Researcher: The target is the RibT protein from Lapidilactobacillus: MLVKYKQDYQKIALGLLSYTPDLKDFDRLSAELQSYNVEDNLQLYLWKNHQGDFVGICGVELDDNFVLLRHLAFTPDYRNQESQFAVLDALADTYTDKRIMAPMSMSDLLTSWEQHHSQEQRDED

The starting nanobody is: EVQLVESGGGVVQPGGSLRLSCAASGFISDDLEMSWVRQAPGKGPEWVSSIFPQIDFTLYADSVKGRFTISRDNSKNTLYLQMNSLRPEDTALYYCARDVGAWLGGDPGVSSQGTLVTVSS

Modelled complex:
Amino acid sequence: MLVKYKQDYQKIALGLLSYTPDLKDFDRLSAELQSYNVEDNLQLYLWKNHQGDFVGICGVELDDNFVLLRHLAFTPDYRNQESQFAVLDALADTYTDKRIMAPMSMSDLLTSWEQHHSQEQRDED
Amino acid sequence: EVQLVESGGGVVQPGGSLRLSCAASGFISDDLEMSWVRQAPGKGPEWVSSIFPQIDFTLYADSVKGRFTISRDNSKNTLYLQMNSLRPEDTALYYCARDVGAWLGGDPGVSSQGTLVTVSS
């Protein structure tokens, strides 16, 4: 379940974002988290497991037509396709009028998710 | 270069407790994350717990949450893992590591031995 970031979640958000390879420097990590507080087009979400624990984080950049994935990270025990697809499904449900985009590092994930998501929409007809 | 030396392993019955130590030598002040990783016989590495020293925050794998506690003594450059309510499936060689967060295949610490924990009746 996606939960919108709040300052109360600062420690867990820093910990989860630090699993992103390019955020291994504390000053960069802190600045990246702060950008979600100050930039209106950036949104940060935490992801809860079935037990109610935060085990994932997702950062996005928004425009009128797109949701660009900036960050998608999980605790090591949740680094699997099921968790990744659950977050992407929740983003699609949140931003029904937008298309999800991803950087090259996540392009295979997005392609796999689009195939799976397209199949589910056809089956729900 | 940082050297990491684990200790505190041993043989214990199910339900028992152990405290593992990881002594660091050398320079470690800029690490965002230190972790415990374990490897059971015949299996690949499994993440156990992480501590983020600069933000005083900890994370646990589901399999150990509520039973294990990671901590750090800043004055001694020592990482600890308190393991309670031990189960046979906790039997493994335990390592401390730096910067394992992005992938379990990250380089474990420089310790060549780890510390063995055996939980058996």

How does it sit?

Modeller: Every structure and outcome here is predicted rather than measured. Numbering is sequential along each chain, without an antibody scheme. Binder Leu32, Glu33, Phe52, Gln54, Ile55, Phe57 and Leu59 cover a patch running from target Lys11 to Phe26. Binder Trp47 and Asp62 meet the target's Thr75–Tyr78 loop, while Lys65 and Asp99 form salt bridges with target Asp53 and Lys24.

Researcher: Binder Ser50 only grazes target Tyr19. What does p.Ser50Leu do?

Modeller: It is predicted to be strongly deleterious. No reliable pose emerges, perhaps because leucine lacks room.

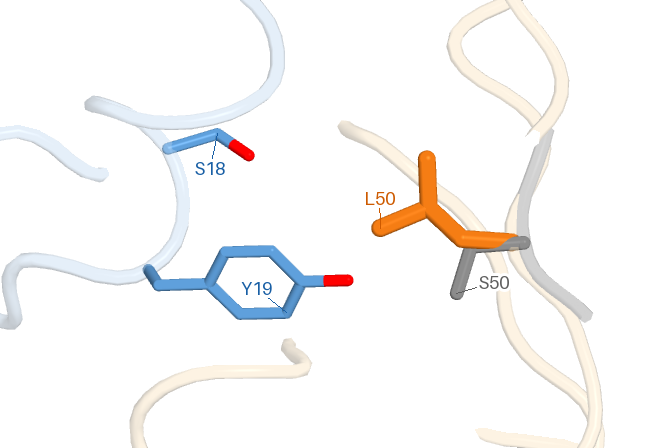
The p.Ser50Leu site by target Ser18 and Tyr19, with the old side chain gray, the new orange and target residues blue. Only one of the repeated predictions is pictured each time, with dashes for its possible hydrogen bonds; a bond that most other predictions lack is treated as absent in the text.

Researcher: And p.Phe52Leu, where the ring rests on target Gly15 and Tyr19?

Modeller: That design is predicted to bind far more weakly and cannot be placed confidently. Glycine leaves a hollow on a helix, which a flat ring may cover better.

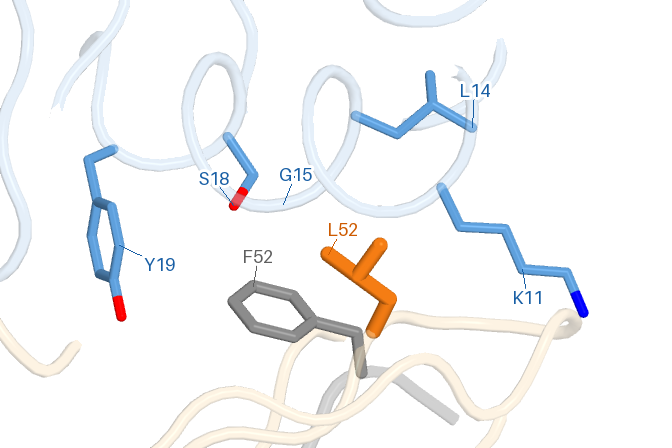
The p.Phe52Leu site near target Gly15, Ser18 and Tyr19.

Researcher: Binder Gln54 lies against target Phe26. What about p.Gln54Tyr?

Modeller: The predicted effect is strongly negative. The docking becomes uncertain, possibly because tyrosine is too bulky.

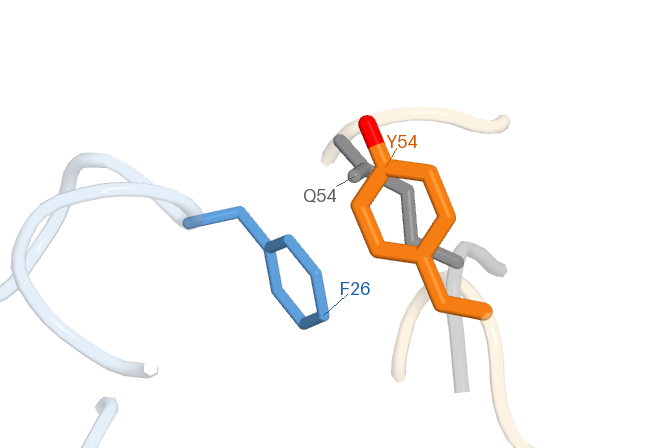
The p.Gln54Tyr site beside target Phe26.

Researcher: And p.Gln54Ile, at that same contact?

Modeller: It is predicted to bind more tightly than the start and becomes the current lead. Isoleucine still meets target Phe26, and a compact hydrocarbon probably suits that ring better than a polar amide.

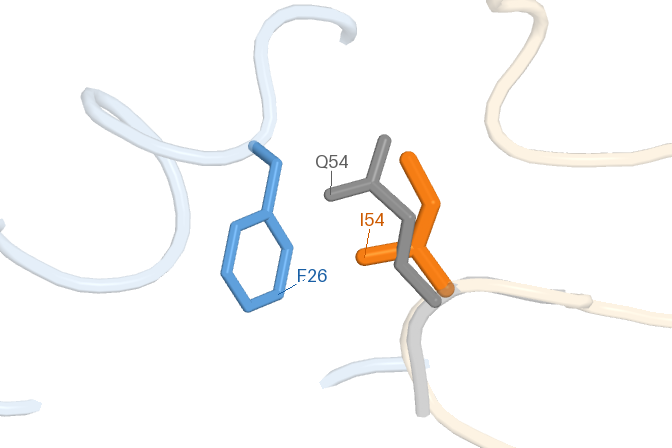
The p.Gln54Ile site beside target Phe26.

Researcher: Building on that, what of p.Phe57Leu, where the ring touches target Lys11 and Ile12?

Modeller: It is predicted to be beneficial and is carried forward. Leucine touches the same pair, so the contacts do not explain the gain.

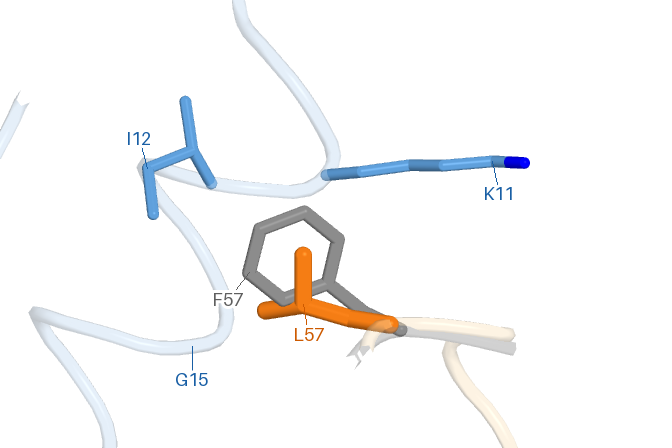
The p.Phe57Leu site near target Lys11, Ile12 and Gly15.

Researcher: Binder Phe52 covers target Gly15 and Tyr19, and binder Asp56 now pairs with target Lys11. How does p.Phe52Tyr + p.Asp56Arg fare?

Modeller: It is predicted to bind much more weakly than the current lead. Tyr52 hydrogen-bonds to target Tyr19 and the Gly15 backbone, but Arg56 has a backbone hydrogen bond to Lys11 in place of the salt bridge, and binder Glu33 loses Tyr19. Either like charges or the added hydroxyl could be responsible.

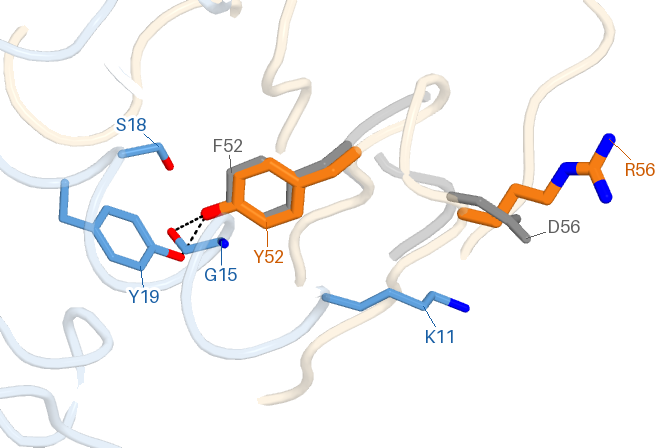
The p.Phe52Tyr + p.Asp56Arg sites near target Lys11, Gly15 and Tyr19.

Researcher: Binder Ile55 nestles among target Lys11, Leu14 and Phe26. What follows from p.Ile55Thr?

Modeller: The predicted effect is negative. Threonine keeps Lys11, adding a backbone hydrogen bond, but loses Leu14 and Phe26, and binder Asp56 loses its salt bridge. That hydrophobic patch probably needs a larger nonpolar partner.

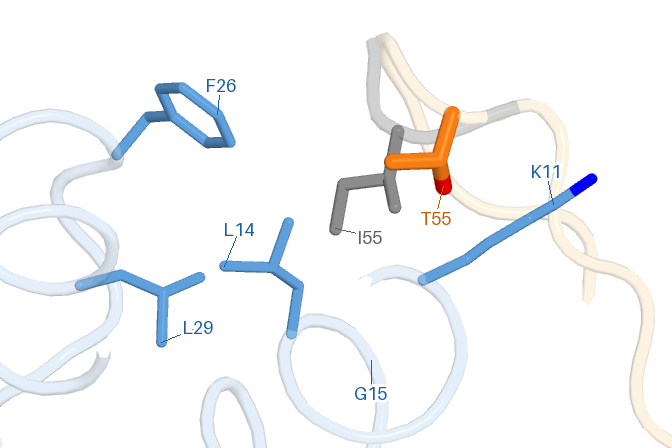
The p.Ile55Thr site among target Lys11, Leu14 and Phe26.

Researcher: Binder Leu59 brushes target Ile12, Tyr19 and Thr75, while binder Leu104 sits on target Pro76. What about p.Leu59Gln + p.Leu104Glu?

Modeller: The pair is predicted to be severely deleterious, leaving no dependable pose. Making two nonpolar contacts polar may be the cause, though their effects cannot be separated.

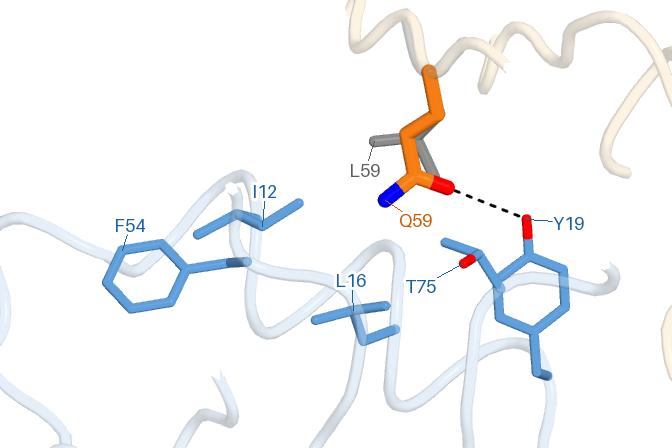
The p.Leu59Gln site near target Ile12, Tyr19 and Thr75.

Researcher: And p.Glu33Ala, where the glutamate leans on target Tyr19 and hydrogen-bonds to it?

Modeller: This design is predicted to bind more weakly. Alanine makes no lasting contact. Binder Ser50 and Leu59 engage Tyr19 instead, apparently without making up the loss.

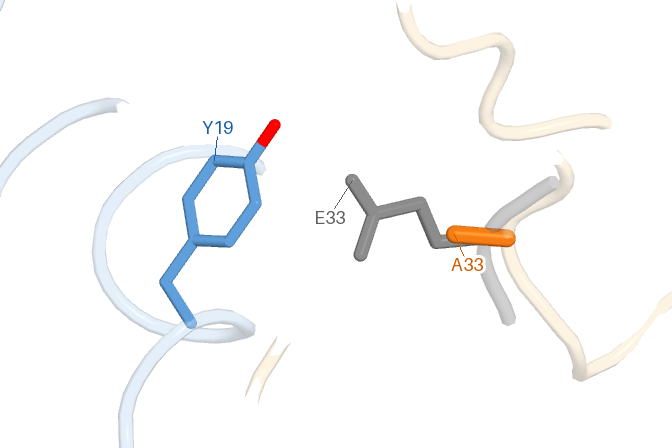
The p.Glu33Ala site beside target Tyr19.

Researcher: Neither binder Met34 nor Gly105 consistently reaches the target. What does p.Met34Ile + p.Gly105Asp do?

Modeller: The predicted effect is positive, and both join the current lead. Asp105 forms a salt bridge with target Arg79, while Ile34 stays off the interface. Binder Ser50 takes over from Glu33 in hydrogen-bonding target Tyr19, and binder Asp56 loses its bridge. The new charge pair plausibly helps, but neither replacement is assessed alone.

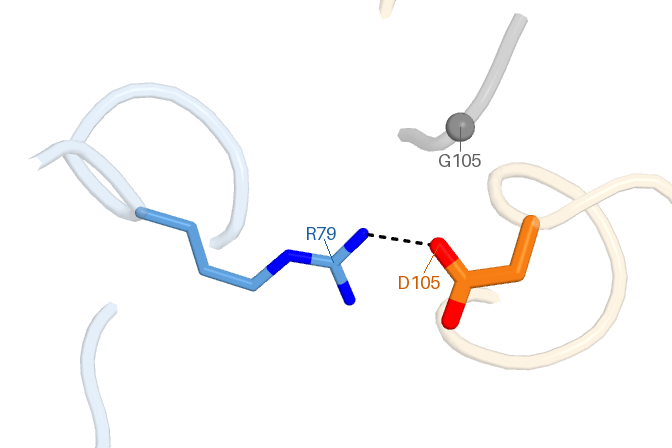
The p.Gly105Asp site beside target Arg79.

Researcher: What about p.Phe52Glu, at the ring over target Gly15 and Tyr19?

Modeller: It is predicted to bind far more weakly, with no trustworthy pose. Losing the ring and burying a charge are probably both costly.

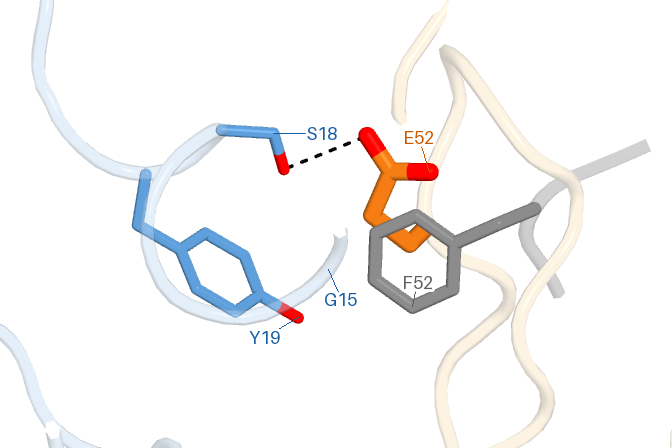
The p.Phe52Glu site near target Gly15, Ser18 and Tyr19.

Researcher: Binder Gly101 just skims target Arg79. How does p.Gly101Ile fare?

Modeller: It is predicted to be beneficial and is kept. Isoleucine reaches target Tyr19, Pro76 and Arg79, likely filling a gap between helix and loop.

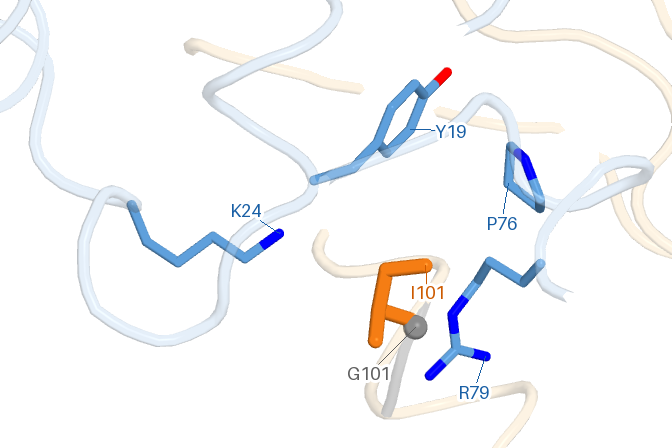
The p.Gly101Ile site among target Tyr19, Pro76 and Arg79.

Researcher: With binder Ser50 now hydrogen-bonded to target Tyr19, what of p.Ser50Trp?

Modeller: The predicted effect is strongly negative, and no convincing complex results. As with leucine, the space seems too small.

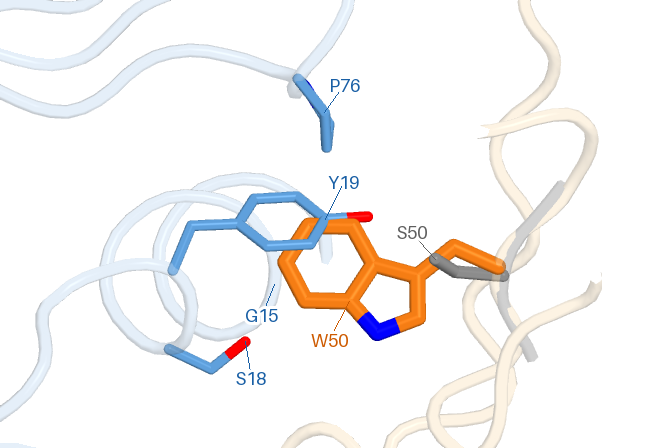
The p.Ser50Trp variant laid onto the earlier design's pose, near target Gly15, Tyr19 and Pro76.

Researcher: Binder Leu32 touches target Ser18, Lys24 and Leu29. And p.Leu32Phe?

Modeller: It is predicted to be neutral, so leucine stays. The ring keeps Ser18 and Leu29 and exchanges Lys24 for target Phe26, apparently an even trade.

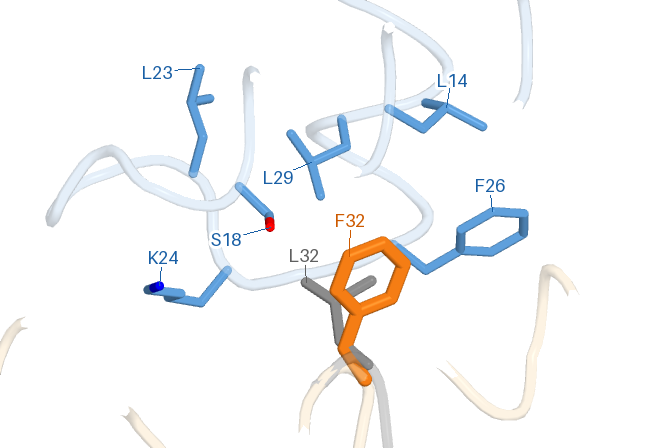
The p.Leu32Phe site near target Ser18, Lys24, Phe26 and Leu29.

Researcher: What does p.Ile101Leu do to the contact with target Tyr19, Pro76 and Arg79?

Modeller: Predicted binding is about the same, and isoleucine remains. Leucine meets all three despite shifts elsewhere, suggesting that nonpolar bulk matters more than branching.

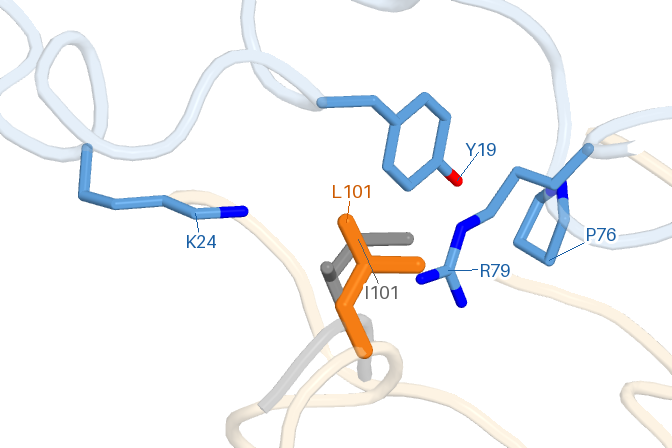
The p.Ile101Leu site among target Tyr19, Pro76 and Arg79.

Researcher: And p.Ile34Leu, where isoleucine has no regular target partner?

Modeller: The predicted effect is neutral, leaving the current lead unchanged. Binder Asp56 regains its bridge to target Lys11, but Leu34 also stays off the interface, which may explain the tolerance.

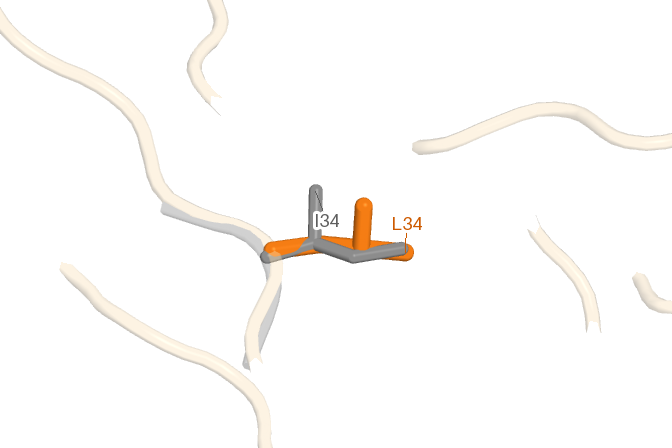
The p.Ile34Leu site, with no target residue close enough to draw.

Researcher: What about p.Leu32Glu, at the contact with target Ser18, Lys24 and Leu29?

Modeller: It is predicted to be deleterious. Glutamate holds none of those contacts, probably preferring water to a patch that accepts leucine or phenylalanine.

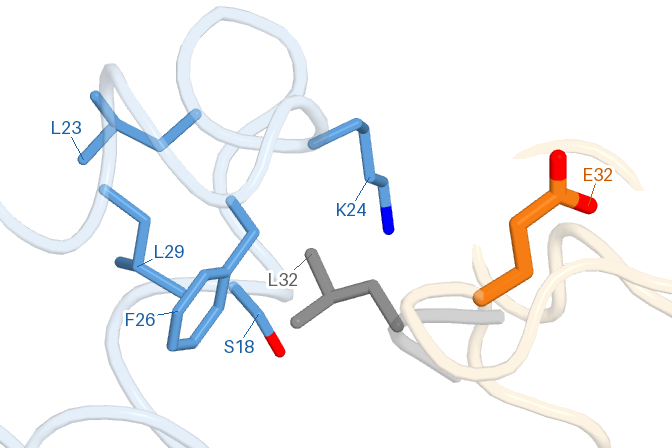
The p.Leu32Glu site near target Ser18, Lys24 and Leu29.

Researcher: Binder Glu33 now only brushes target Tyr19 and Lys24. How does p.Glu33Met fare?

Modeller: It is predicted to bind more weakly. Methionine settles against target Gly15 and Tyr19, but binder Leu32 loses all its partners, so the new packing may come at its neighbour's expense.

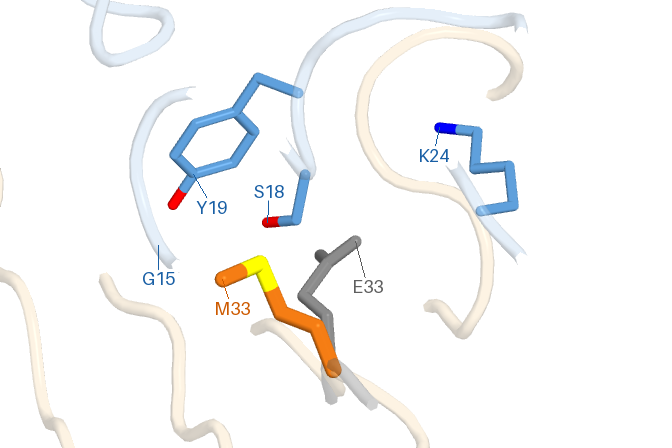
The p.Glu33Met site near target Gly15, Tyr19 and Lys24.

Researcher: Which design is best overall?

Modeller: The one carrying p.Met34Ile + p.Gln54Ile + p.Phe57Leu + p.Gly101Ile + p.Gly105Asp, predicted to bind far more tightly than the start, with a confidently modelled interface: EVQLVESGGGVVQPGGSLRLSCAASGFISDDLEISWVRQAPGKGPEWVSSIFPIIDLTLYADSVKGRFTISRDNSKNTLYLQMNSLRPEDTALYYCARDVIAWLDGDPGVSSQGTLVTVSS

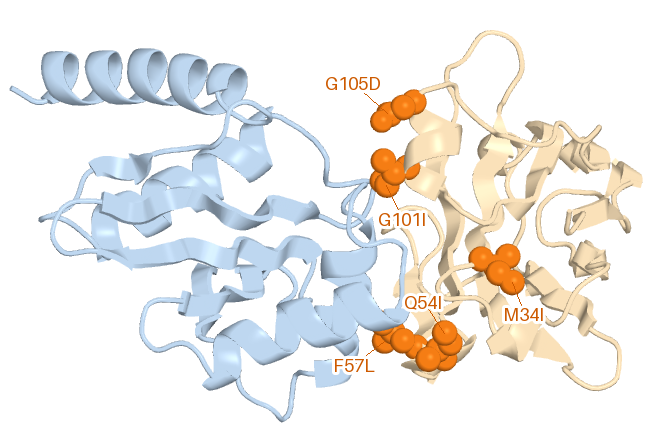
The whole final complex, target pale blue and binder pale orange, with side chains that differ from the start as orange spheres.

Researcher: What does this target want from a binder?

Modeller: The predictions favor a fitted hydrophobic centre: binder Phe52 over target Gly15 and Tyr19, Ile54 and Ile55 against target Phe26, and Leu57 and Leu59 on target Ile12. Binder position 32 takes leucine or phenylalanine, 101 takes isoleucine or leucine, and 50 suits a small serine beside target Tyr19. Binder Trp47 and Leu104 cover target Pro76. Around these, binder Lys65, Asp99 and Asp105 pair with target Asp53, Lys24 and Arg79.

They disfavor bulk at binder position 50, leucine or glutamate at 52, tyrosine at 54, polar replacements at 32 and 55, and exchanging Glu33 for alanine or methionine. Making 59 and 104 polar together, or combining Tyr52 with Arg56, is also predicted to weaken binding greatly.